Researcher: One isoleucine stands out at this site: it lies on an exposed strand of the target, with acidic residues close by on the same face. The target is the toxin RelE from Bacteroidota, and the binder is a small helical protein of 94 residues.
Target sequence: MNVEIVISDNFRREAKKYLKKFRSLKEELAAFQESLLINPKQGVRITESVFKVRLSSKSKGKGKSGGFRIITYVVEVIEDENNHLQTVVTLLSIYDKSEISTLSDSEIKALIDDLEAIEGEETDDV
Starting binder sequence: SLEAMAERFKEELREAAKQGPKEALKVFIKKLNKLILMAYRNPAKVDRLMDIGAELNVVILEAMKENGASEESLQKARGIYERFLELMEKAKAQ

Folding the sequences together gives this model.
Amino acid sequence: MNVEIVISDNFRREAKKYLKKFRSLKEELAAFQESLLINPKQGVRITESVFKVRLSSKSKGKGKSGGFRIITYVVEVIEDENNHLQTVVTLLSIYDKSEISTLSDSEIKALIDDLEAIEGEETDDV
Amino acid sequence: SLEAMAERFKEELREAAKQGPKEALKVFIKKLNKLILMAYRNPAKVDRLMDIGAELNVVILEAMKENGASEESLQKARGIYERFLELMEKAKAQ
């Protein structure tokens, strides 16, 4: 299984805020991304292509409505001329569970609709 | 519009075929993947995007033949199109 991880502009902005506040998050996100290479469909399935993953963080303390949620978007595309497929996992959003209980279906759809950079949609190619 | 995009994609495929069969196949995959991703974002457009994919398939096979591509290369293009159809059916089922 070949897995590519794509970080959305929204995820990058949200993560930047948390990375300043929670020192351990950088290493925890790196470990999470490594785990996606093995299991790209982890977490709770919200729709056919969308998952919600709990990410624990040492910086937030244990078990106190704590930790983060990551929304992922998982699709399959053609990898190469040899009939191989590639799984593309896009990180759509990360939020602090203590600040936001969940994202609505319409909020998730808006994030998917904004995926210009994630599709590899380039100004010179479309 | 999707029609304008489709015409641009066809021209890119014709130009890629002039560069050789490897470039033709690479660009074909790239364009089909864009259609697949668009279909996942908007399942209501799957049938129209599949129609565009069918048009691209005709164009790439014709362009590759015109530029002397081997039968092996043409079969690779056909296999790529078969994978596209499979993935579009999955997108439609969402």
């Amino acid at each position: 299984m070949n897995v590519e991880i794509v970080i959305s502009d929204n995820f990058r902005r949200e993560a930047k805020k948390y990375l300043k506040k929670f020192r351990s998050l950088k290493e925890e996100l790196a470990a999470f991304q490594e785990s996606l290479l093995i299991n790209p469909k982890q977490g709770v399935r919200i729709t056919e292509s969308v998952f919600k993953v709990r990410l624990s963080s040492k910086s937030k303390g244990k078990g106190k409505s704590g930790g983060f949620r990551i929304i992922t978007y998982v699709v399959e595309v053609i990898e190469d001329e040899n009939n191989h497929l590639q799984t593309v996992v896009t990180l759509l959003s990360i939020y602090d569970k203590s600040e936001i209980s969940t994202l609505s279906d319409s909020e998730i759809k808006a994030l998917i609709d904004d995926l210009e950079a994630i599709e590899g949609e380039e100004t010179d190619d479309v | 519009s999707l029609e304008a995009m489709a015409e641009r994609f066809k021209e890119e495929l014709r130009e890629a075929a002039k560069q050789g069969p490897k470039e033709a196949l690479k660009v074909f995959i790239k364009k089909l993947n864009k259609l697949i991703l668009m279909a996942y974002r908007n399942p209501a457009k799957v049938d129209r995007l599949m129609d565009i994919g069918a048009e691209l398939n005709v164009v790439i096979l014709e362009a590759m033949k015109e530029n002397g591509a081997s039968e092996e290369s043409l079969q690779k293009a056909r296999g790529i199109y078969e994978r596209f159809l499979e993935l579009m059916e999955k997108a439609k089922a969402q």
Which residue is that, and how does the binder meet it?

Modeller: It is the target's Ile78. In the starting model, helix 2 of the binder lies over it, with Ile29, Leu32, Asn33 and Ile36 all in contact. Asn33 also uses its side chain to hydrogen-bond the backbone of Ile78. Further along helix 2, Leu37 packs on the target's Val77, Tyr40 on Val75, and Arg41 forms a salt bridge with Glu119. Helix 4 adds Ile80 against Glu81, Arg83 at Asn83, Leu87 over Glu76, Val77 and Leu85, and Lys90 in a salt bridge with Glu76. All of this, structures and binding effects alike, is model prediction, and experiments might show something different.

Researcher: The first step pairs two mutations on helix 2, Leu32 to Gln and Met38 to Leu. Does the binder lose or gain affinity relative to the baseline?

Modeller: Neither, by prediction, so the baseline stays. Leu32 packs on the target's Ile78, and Gln32 only grazes it. Met38 has no steady contact, while Leu38 lightly touches the target's Glu116. One small loss and one small gain may cancel, though the pair can't show that.

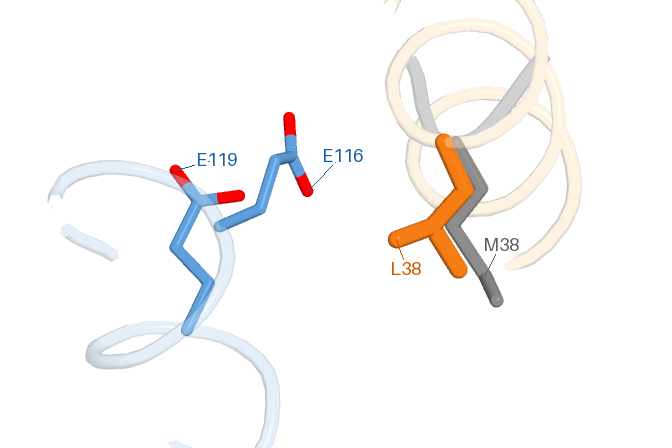
Close-up of Met38 to Leu near the target's Glu116 and Glu119, with the old side chain in gray, the new one in orange and the target's residues in blue. Only one of the repeated predictions is pictured each time, with dashes for its possible hydrogen bonds; the text follows the consensus of the predictions, so the two can differ.

Researcher: Next come Asn33 to Val on helix 2 and Ile80 to Ser on helix 4. With both made, would the binder lose grip on the target?

Modeller: Yes, its grip is predicted to loosen severely, and the baseline stands. The model can't place this variant reliably, so there are no new contacts to read. In the baseline, Asn33 packs on the target's Val77 and Ile78 and hydrogen-bonds the backbone of Ile78, while Ile80 packs on Glu81. Valine's side chain can't make that hydrogen bond, which is a likely part of the problem, but the two mutations aren't separated here.

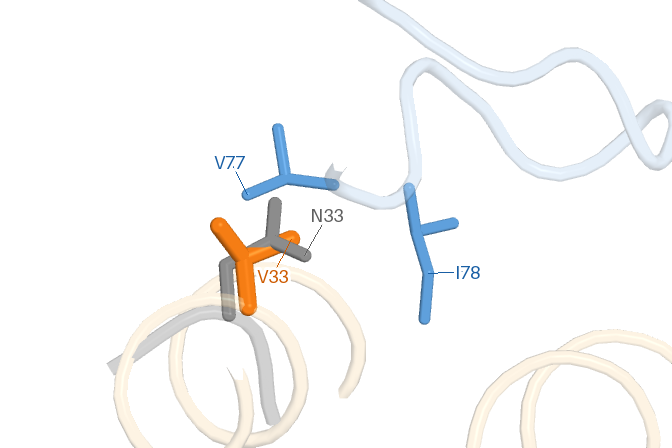
Asn33 to Val, laid onto the earlier design's pose, beside the target's Val77 and Ile78.

Researcher: Up, down, or flat: predicted binding after Glu12 to Gln, on helix 1?

Modeller: Flat, and the baseline is kept. Neither Glu12 nor Gln12 has a steady contact with the target. The mutation removes a negative charge, but at a position that touches nothing, little change is unsurprising.

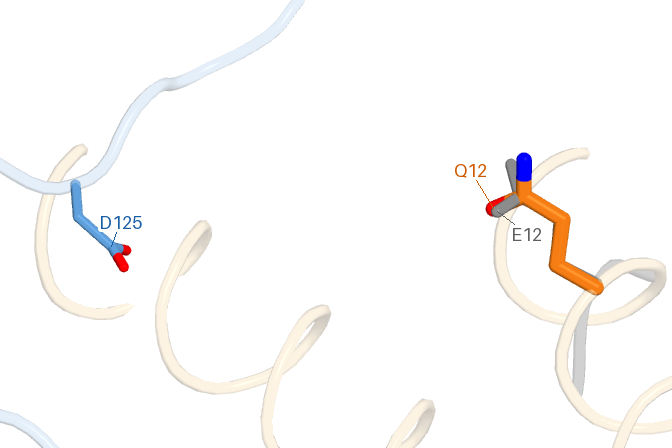
Close-up of Glu12 to Gln, with the target's Asp125.

Researcher: Ile29 to Arg puts a positive charge on helix 2, near the target's acidic residues. Does it gain or lose affinity?

Modeller: It is predicted to lose affinity, so Ile29 remains in the baseline. Ile29 packs on the target's Ile78 and Asp80. Arg29 keeps both, adds Glu79 and hydrogen-bonds that residue's backbone. On contacts and charge alone it looks like an improvement, so the contacts don't explain the drop.

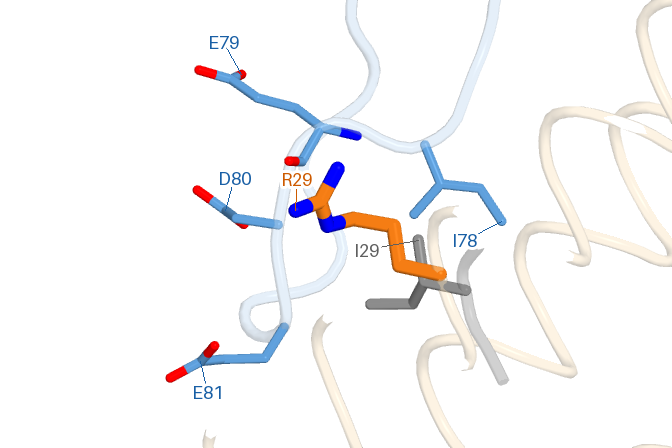
Close-up of Ile29 to Arg, with the target's Ile78, Glu79, Asp80 and Glu81.

Researcher: Tyr40 to Pro is an odd one, since proline tends to disturb helices and this is helix 2. Would the mutation cost the binder its grip?

Modeller: No, its grip is predicted to tighten, and Pro40 enters the baseline. Tyr40 packs on the target's Val75; Pro40 packs on both Val75 and Tyr73. Nearby, the backbone of Leu37 gains a hydrogen bond to Tyr73, and Arg83 now bonds the backbone of the target's Asn83. Leu25 and Leu32 lose their firm packing on Glu81 and Ile78. The compact, nonpolar proline probably suits this patch, enough to offset those losses.

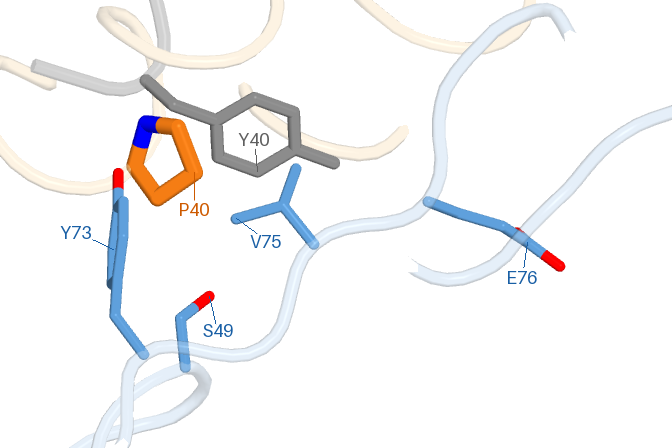
Close-up of Tyr40 to Pro, with the target's Ser49, Tyr73, Val75 and Glu76.

Researcher: Back to position 33, alone this time: Asn33 to His. Up, down, or flat?

Modeller: Far down, by prediction, and the baseline keeps Asn33. Again the model finds no dependable placement. Asn33 is still packing on the target's Val77 and Ile78 and bonding the backbone of Ile78. Histidine is polar too, so polarity alone seems not to be enough; its larger ring may not fit where asparagine does.

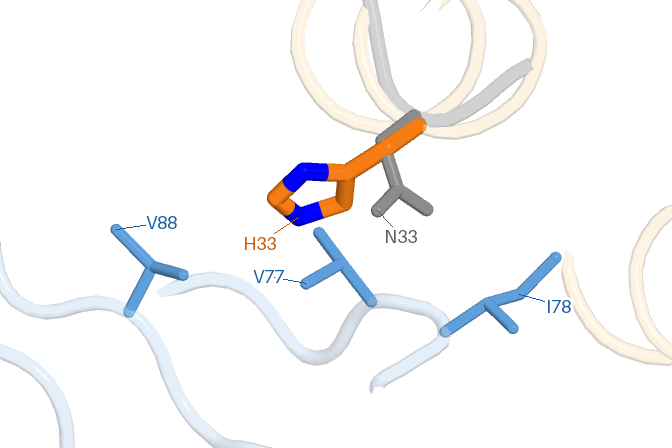
Asn33 to His, laid onto the earlier design's pose, beside the target's Val77, Ile78 and Val88.

Researcher: On helix 4, take Ile80 to Thr together with Phe84 to Asp. Does this double variant lose or gain affinity relative to the baseline?

Modeller: It is predicted to lose a great deal, and the baseline is unchanged. No trustworthy pose comes out. Before the mutations, Ile80 packs on the target's Glu81 and Phe84 lightly touches Ile78. Aspartate brings a negative charge to an already acidic site, a plausible source of trouble, but the pair leaves the blame unassigned.

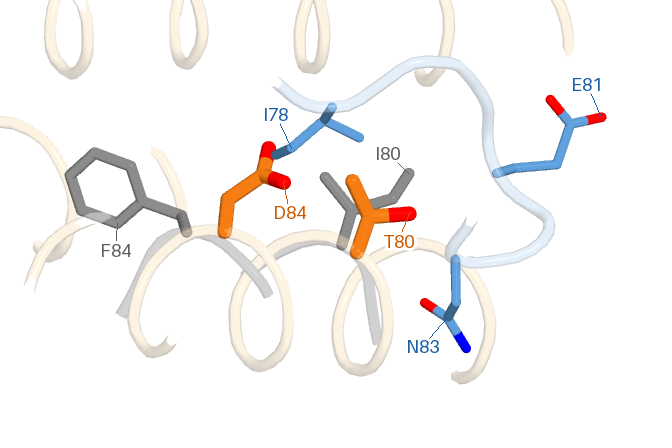
Ile80 to Thr and Phe84 to Asp, laid onto the earlier design's pose, with the target's Ile78, Glu81 and Asn83.

Researcher: Three mutations now: Ala4 to Glu on helix 1, and Lys31 to Arg and Pro40 to His on helix 2. Would the binder lose grip?

Modeller: Yes, its grip is predicted to loosen, so Pro40 stays in the baseline. Positions 4 and 31 have no steady contact before or after. His40 gains a hydrogen bond to the target's Ser49 and keeps Val75, but gives up Tyr73, and the backbone bond from Leu37 to Tyr73 goes too. Leu32 regains its packing on Ile78. That is a trade, and the contacts don't settle why it comes out behind.

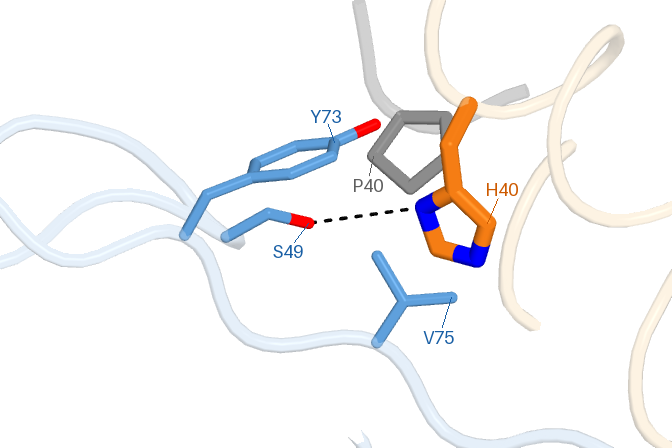
Close-up of Pro40 to His, with the target's Ser49, Tyr73 and Val75.

Researcher: Up, down, or flat: Ile29 to Val with Asn33 to Ile, both on helix 2?

Modeller: Far down, as modelled, and the baseline holds. The pose is again unreliable. Ile29 normally packs on the target's Ile78 and Asp80, and Asn33 on Val77 and Ile78 with its hydrogen bond. Isoleucine, like valine, can't replace that bond through its side chain. This fits the other losses at position 33, though Val29 could contribute.

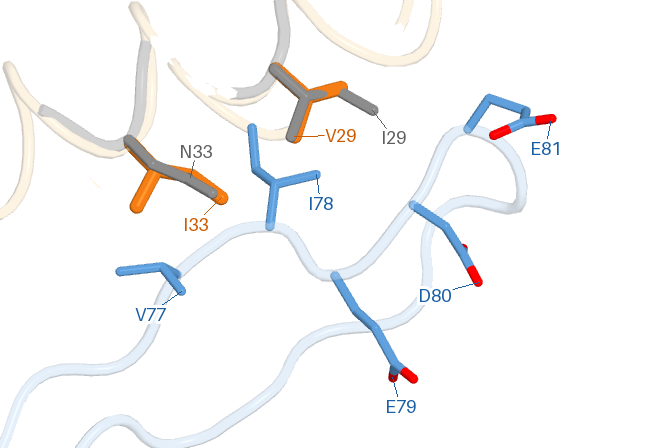
Ile29 to Val and Asn33 to Ile, laid onto the earlier design's pose, with the target's Val77, Ile78, Glu79, Asp80 and Glu81.

Researcher: Leu25 to Trp enlarges a side chain on helix 2. Does affinity rise or fall?

Modeller: Neither; it is predicted to hold level, and the baseline keeps Leu25. Leu25 only brushes the target's Glu81, while Trp25 packs on it. Leu32 regains Ile78, and Arg83 switches from the backbone of Asn83 to its side chain. The larger surface makes more contact without a predicted benefit.

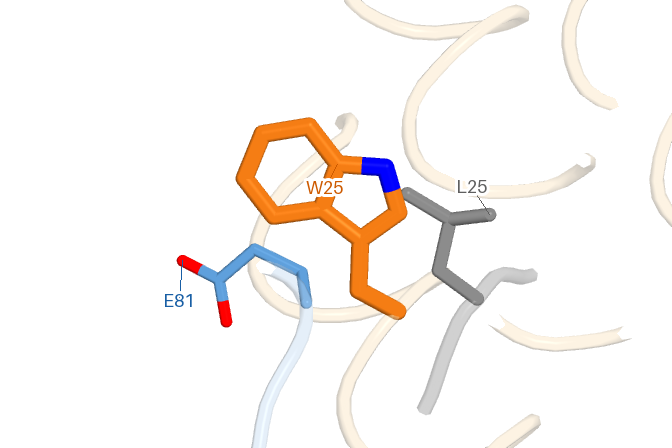
Close-up of Leu25 to Trp, with the target's Glu81.

Researcher: Next are Met38 to Arg on helix 2, Arg83 to Phe on helix 4 and Gln94 to His in the end loop. Would this set loosen the binder's grip?

Modeller: Yes, very much so by prediction, and the baseline stays put. There is no pose to rely on. Met38 only grazes the target's Glu116, and Gln94 packs on Glu48. Arg83 does more: it packs on Ile78 and Leu85 and hydrogen-bonds the backbone of Asn83. Phenylalanine's side chain can't make such a bond, so Arg83 is a reasonable suspect, but not an isolated one.

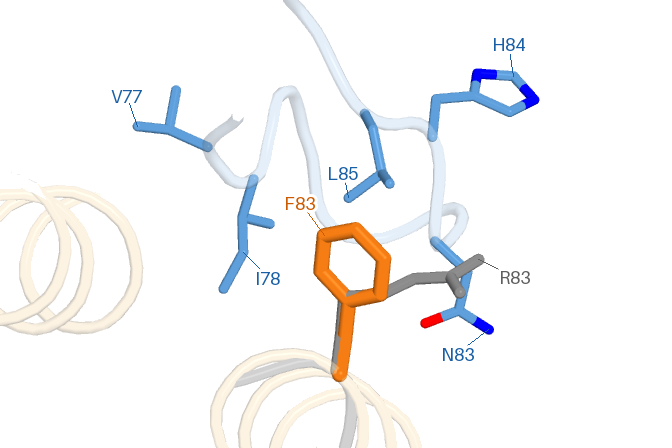
Arg83 to Phe, laid onto the earlier design's pose, with the target's Val77, Ile78, Asn83, His84 and Leu85.

Researcher: Up, down, or flat: Phe84 to Tyr and Leu87 to Phe, both on helix 4?

Modeller: Far down in the predictions, so neither is carried forward. Tyr84 touches the target's Ile78 as lightly as Phe84 does. Phe87 keeps Glu76, Val77 and Leu85 and adds Ile78. Elsewhere, however, Lys90 loses its salt bridge with Glu76, and Pro40 loses Val75. Losing that pairing of opposite charges may be part of the cost.

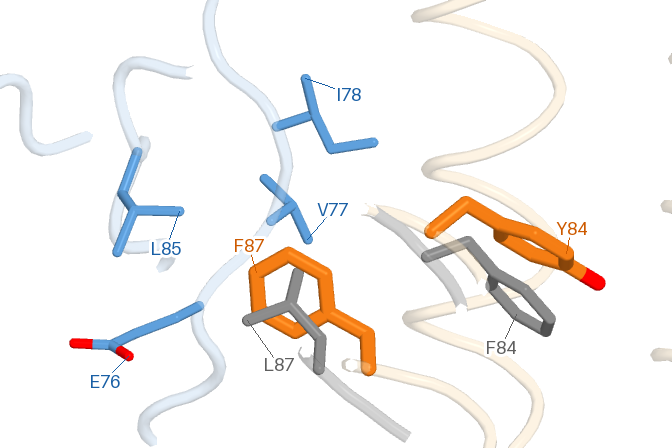
Close-up of Phe84 to Tyr and Leu87 to Phe, with the target's Glu76, Val77, Ile78 and Leu85.

Researcher: On helix 2, Ile29 to Val joins Pro40 to His. Does the pair gain or lose affinity relative to the baseline?

Modeller: It is predicted to lose affinity, and the baseline remains as it is. Val29 keeps the packing on the target's Ile78 and Asp80. His40 keeps Val75 but drops Tyr73, and the Leu37 backbone bond to Tyr73 disappears. Leu25 and Leu32 gain packing on Glu81 and Ile78, while Lys76 lets go of Glu81. Valine's smaller side chain may fill the site less well, but the pair can't confirm it.

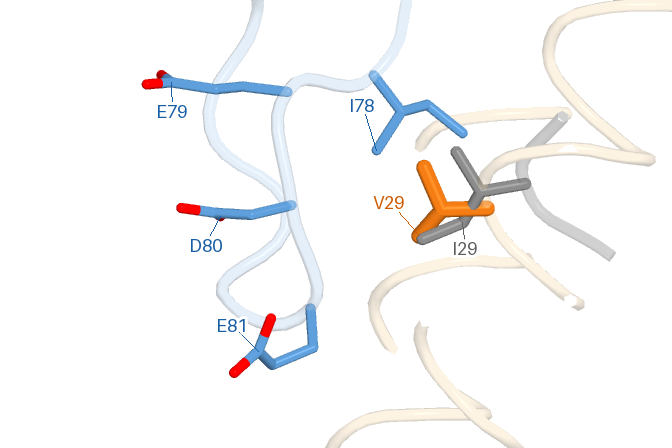
Close-up of Ile29 to Val, with the target's Ile78, Glu79, Asp80 and Glu81.

Researcher: Two leucines on helix 2 become aromatic: Leu25 to Phe and Leu37 to Phe. Is grip lost?

Modeller: No, it is predicted to tighten, and both mutations join the baseline. Phe25 packs on the target's Glu81, where Leu25 only skims it. Phe37 keeps Val75 and the backbone bond to Tyr73, adds packing on Tyr73 and Leu115, and gives up Val77. A wider aromatic surface over these nonpolar residues is a sensible explanation, though the two mutations aren't tested apart.

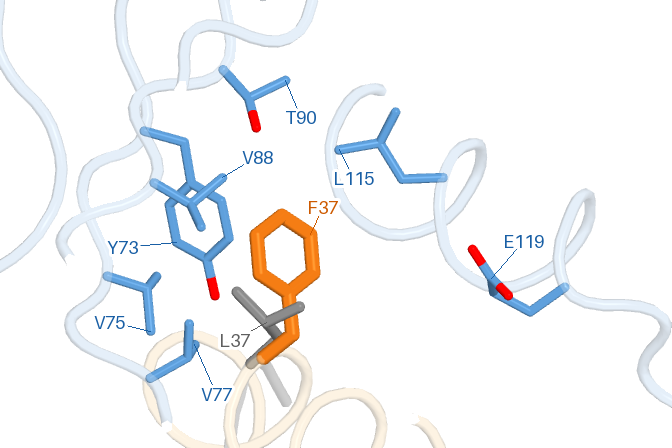
Close-up of Leu37 to Phe, with the target's Tyr73, Val75, Val77, Val88, Thr90, Leu115 and Glu119.

Researcher: From that baseline, take Glu12 to Gln on helix 1, Pro40 to His on helix 2 and Ala91 to Ile on helix 4. Up, down, or flat?

Modeller: Up, by prediction, and all three enter the baseline. The binder's pose shifts. His40 hydrogen-bonds the target's Ser49 and keeps Val75, but loses Tyr73. Gln12 now brushes Glu122 and Asp124, and Ile91 has no steady contact. Phe37 swaps Leu115 and its backbone bond to Tyr73 for Val77 and Val88. His40 sits in two weaker variants before Phe37 is present, so its surroundings may matter, but no single mutation can claim the gain.

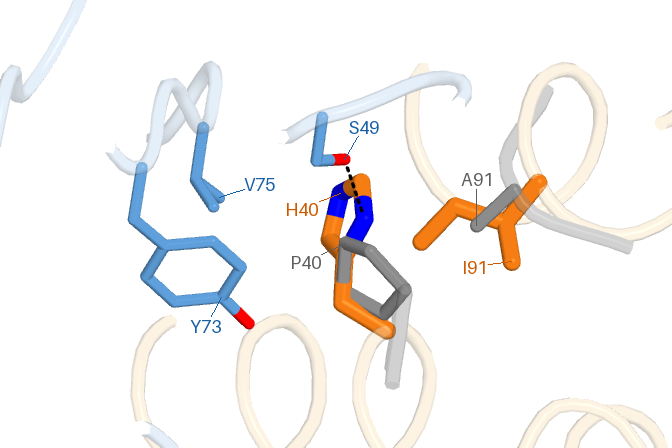
Close-up of Pro40 to His and Ala91 to Ile, with the target's Ser49, Tyr73 and Val75.

Researcher: Leu87 to Phe returns, now by itself. Does it lose or gain affinity?

Modeller: It is predicted to lose affinity, and the baseline keeps Leu87. Phe87 holds the target's Glu76 and Val77 and gains Ile78, but loses Leu85. Arg83 also leaves Leu85, and Lys90 again loses its salt bridge with Glu76. That repeated loss is the likeliest reason the bulkier ring does worse.

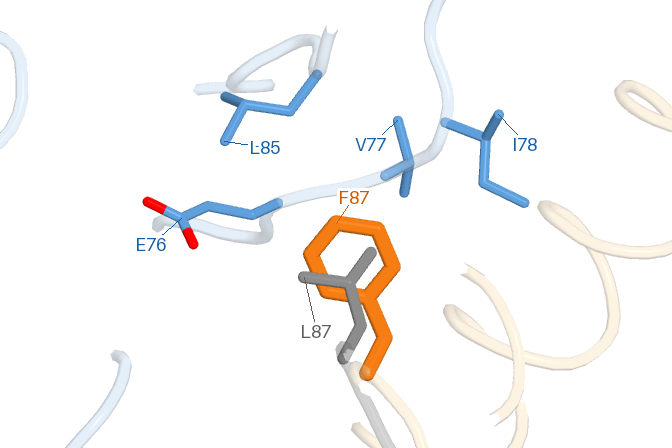
Close-up of Leu87 to Phe, with the target's Glu76, Val77, Ile78 and Leu85.

Researcher: So which design finishes as the best?

Modeller: The one carrying Gln12, Phe25, Phe37, His40 and Ile91, predicted to bind far better than the start.
Final binder sequence: SLEAMAERFKEQLREAAKQGPKEAFKVFIKKLNKLIFMAHRNPAKVDRLMDIGAELNVVILEAMKENGASEESLQKARGIYERFLELMEKIKAQ

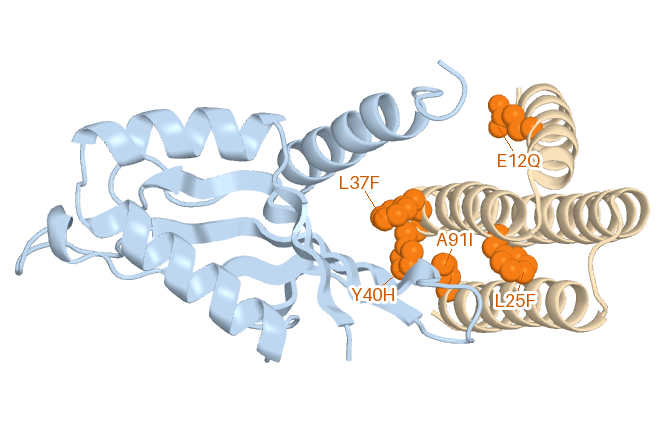
The whole final complex, with the target in pale blue, the binder in pale orange and the side chains that differ from the start as orange spheres.

Researcher: What does this target want from a binder?

Modeller: The predictions favor a nonpolar helix face over Ile78 with one exact polar contact in it. That contact is Asn33: valine, isoleucine and histidine all fare far worse there, and histidine does so alone. Position 29 favors isoleucine; arginine alone is worse, and valine appears only in losing pairs. Position 37 seems to suit a broad aromatic against the strand valines, though Phe37 is tested only alongside Phe25. At 25, extra bulk alone brings nothing in the tryptophan test.

On helix 4, Leu87 is preferred to phenylalanine, apparently because it leaves Lys90 free to pair with Glu76. Arg41, which ends up paired with Glu116, also answers the target's acidic character. Keeping Ile80 and Arg83 looks prudent, though their replacements are tested only in groups. Position 40 depends on context: proline beats tyrosine early on, and histidine appears in the best design only once Phe37 is there.

What to avoid is replacing Asn33, crowding position 87, or adding negative charge at the contact face, the last resting on general chemistry and one unseparated pair. Nor should contacts simply be counted: Arg29 makes more of them and is still predicted to bind less well.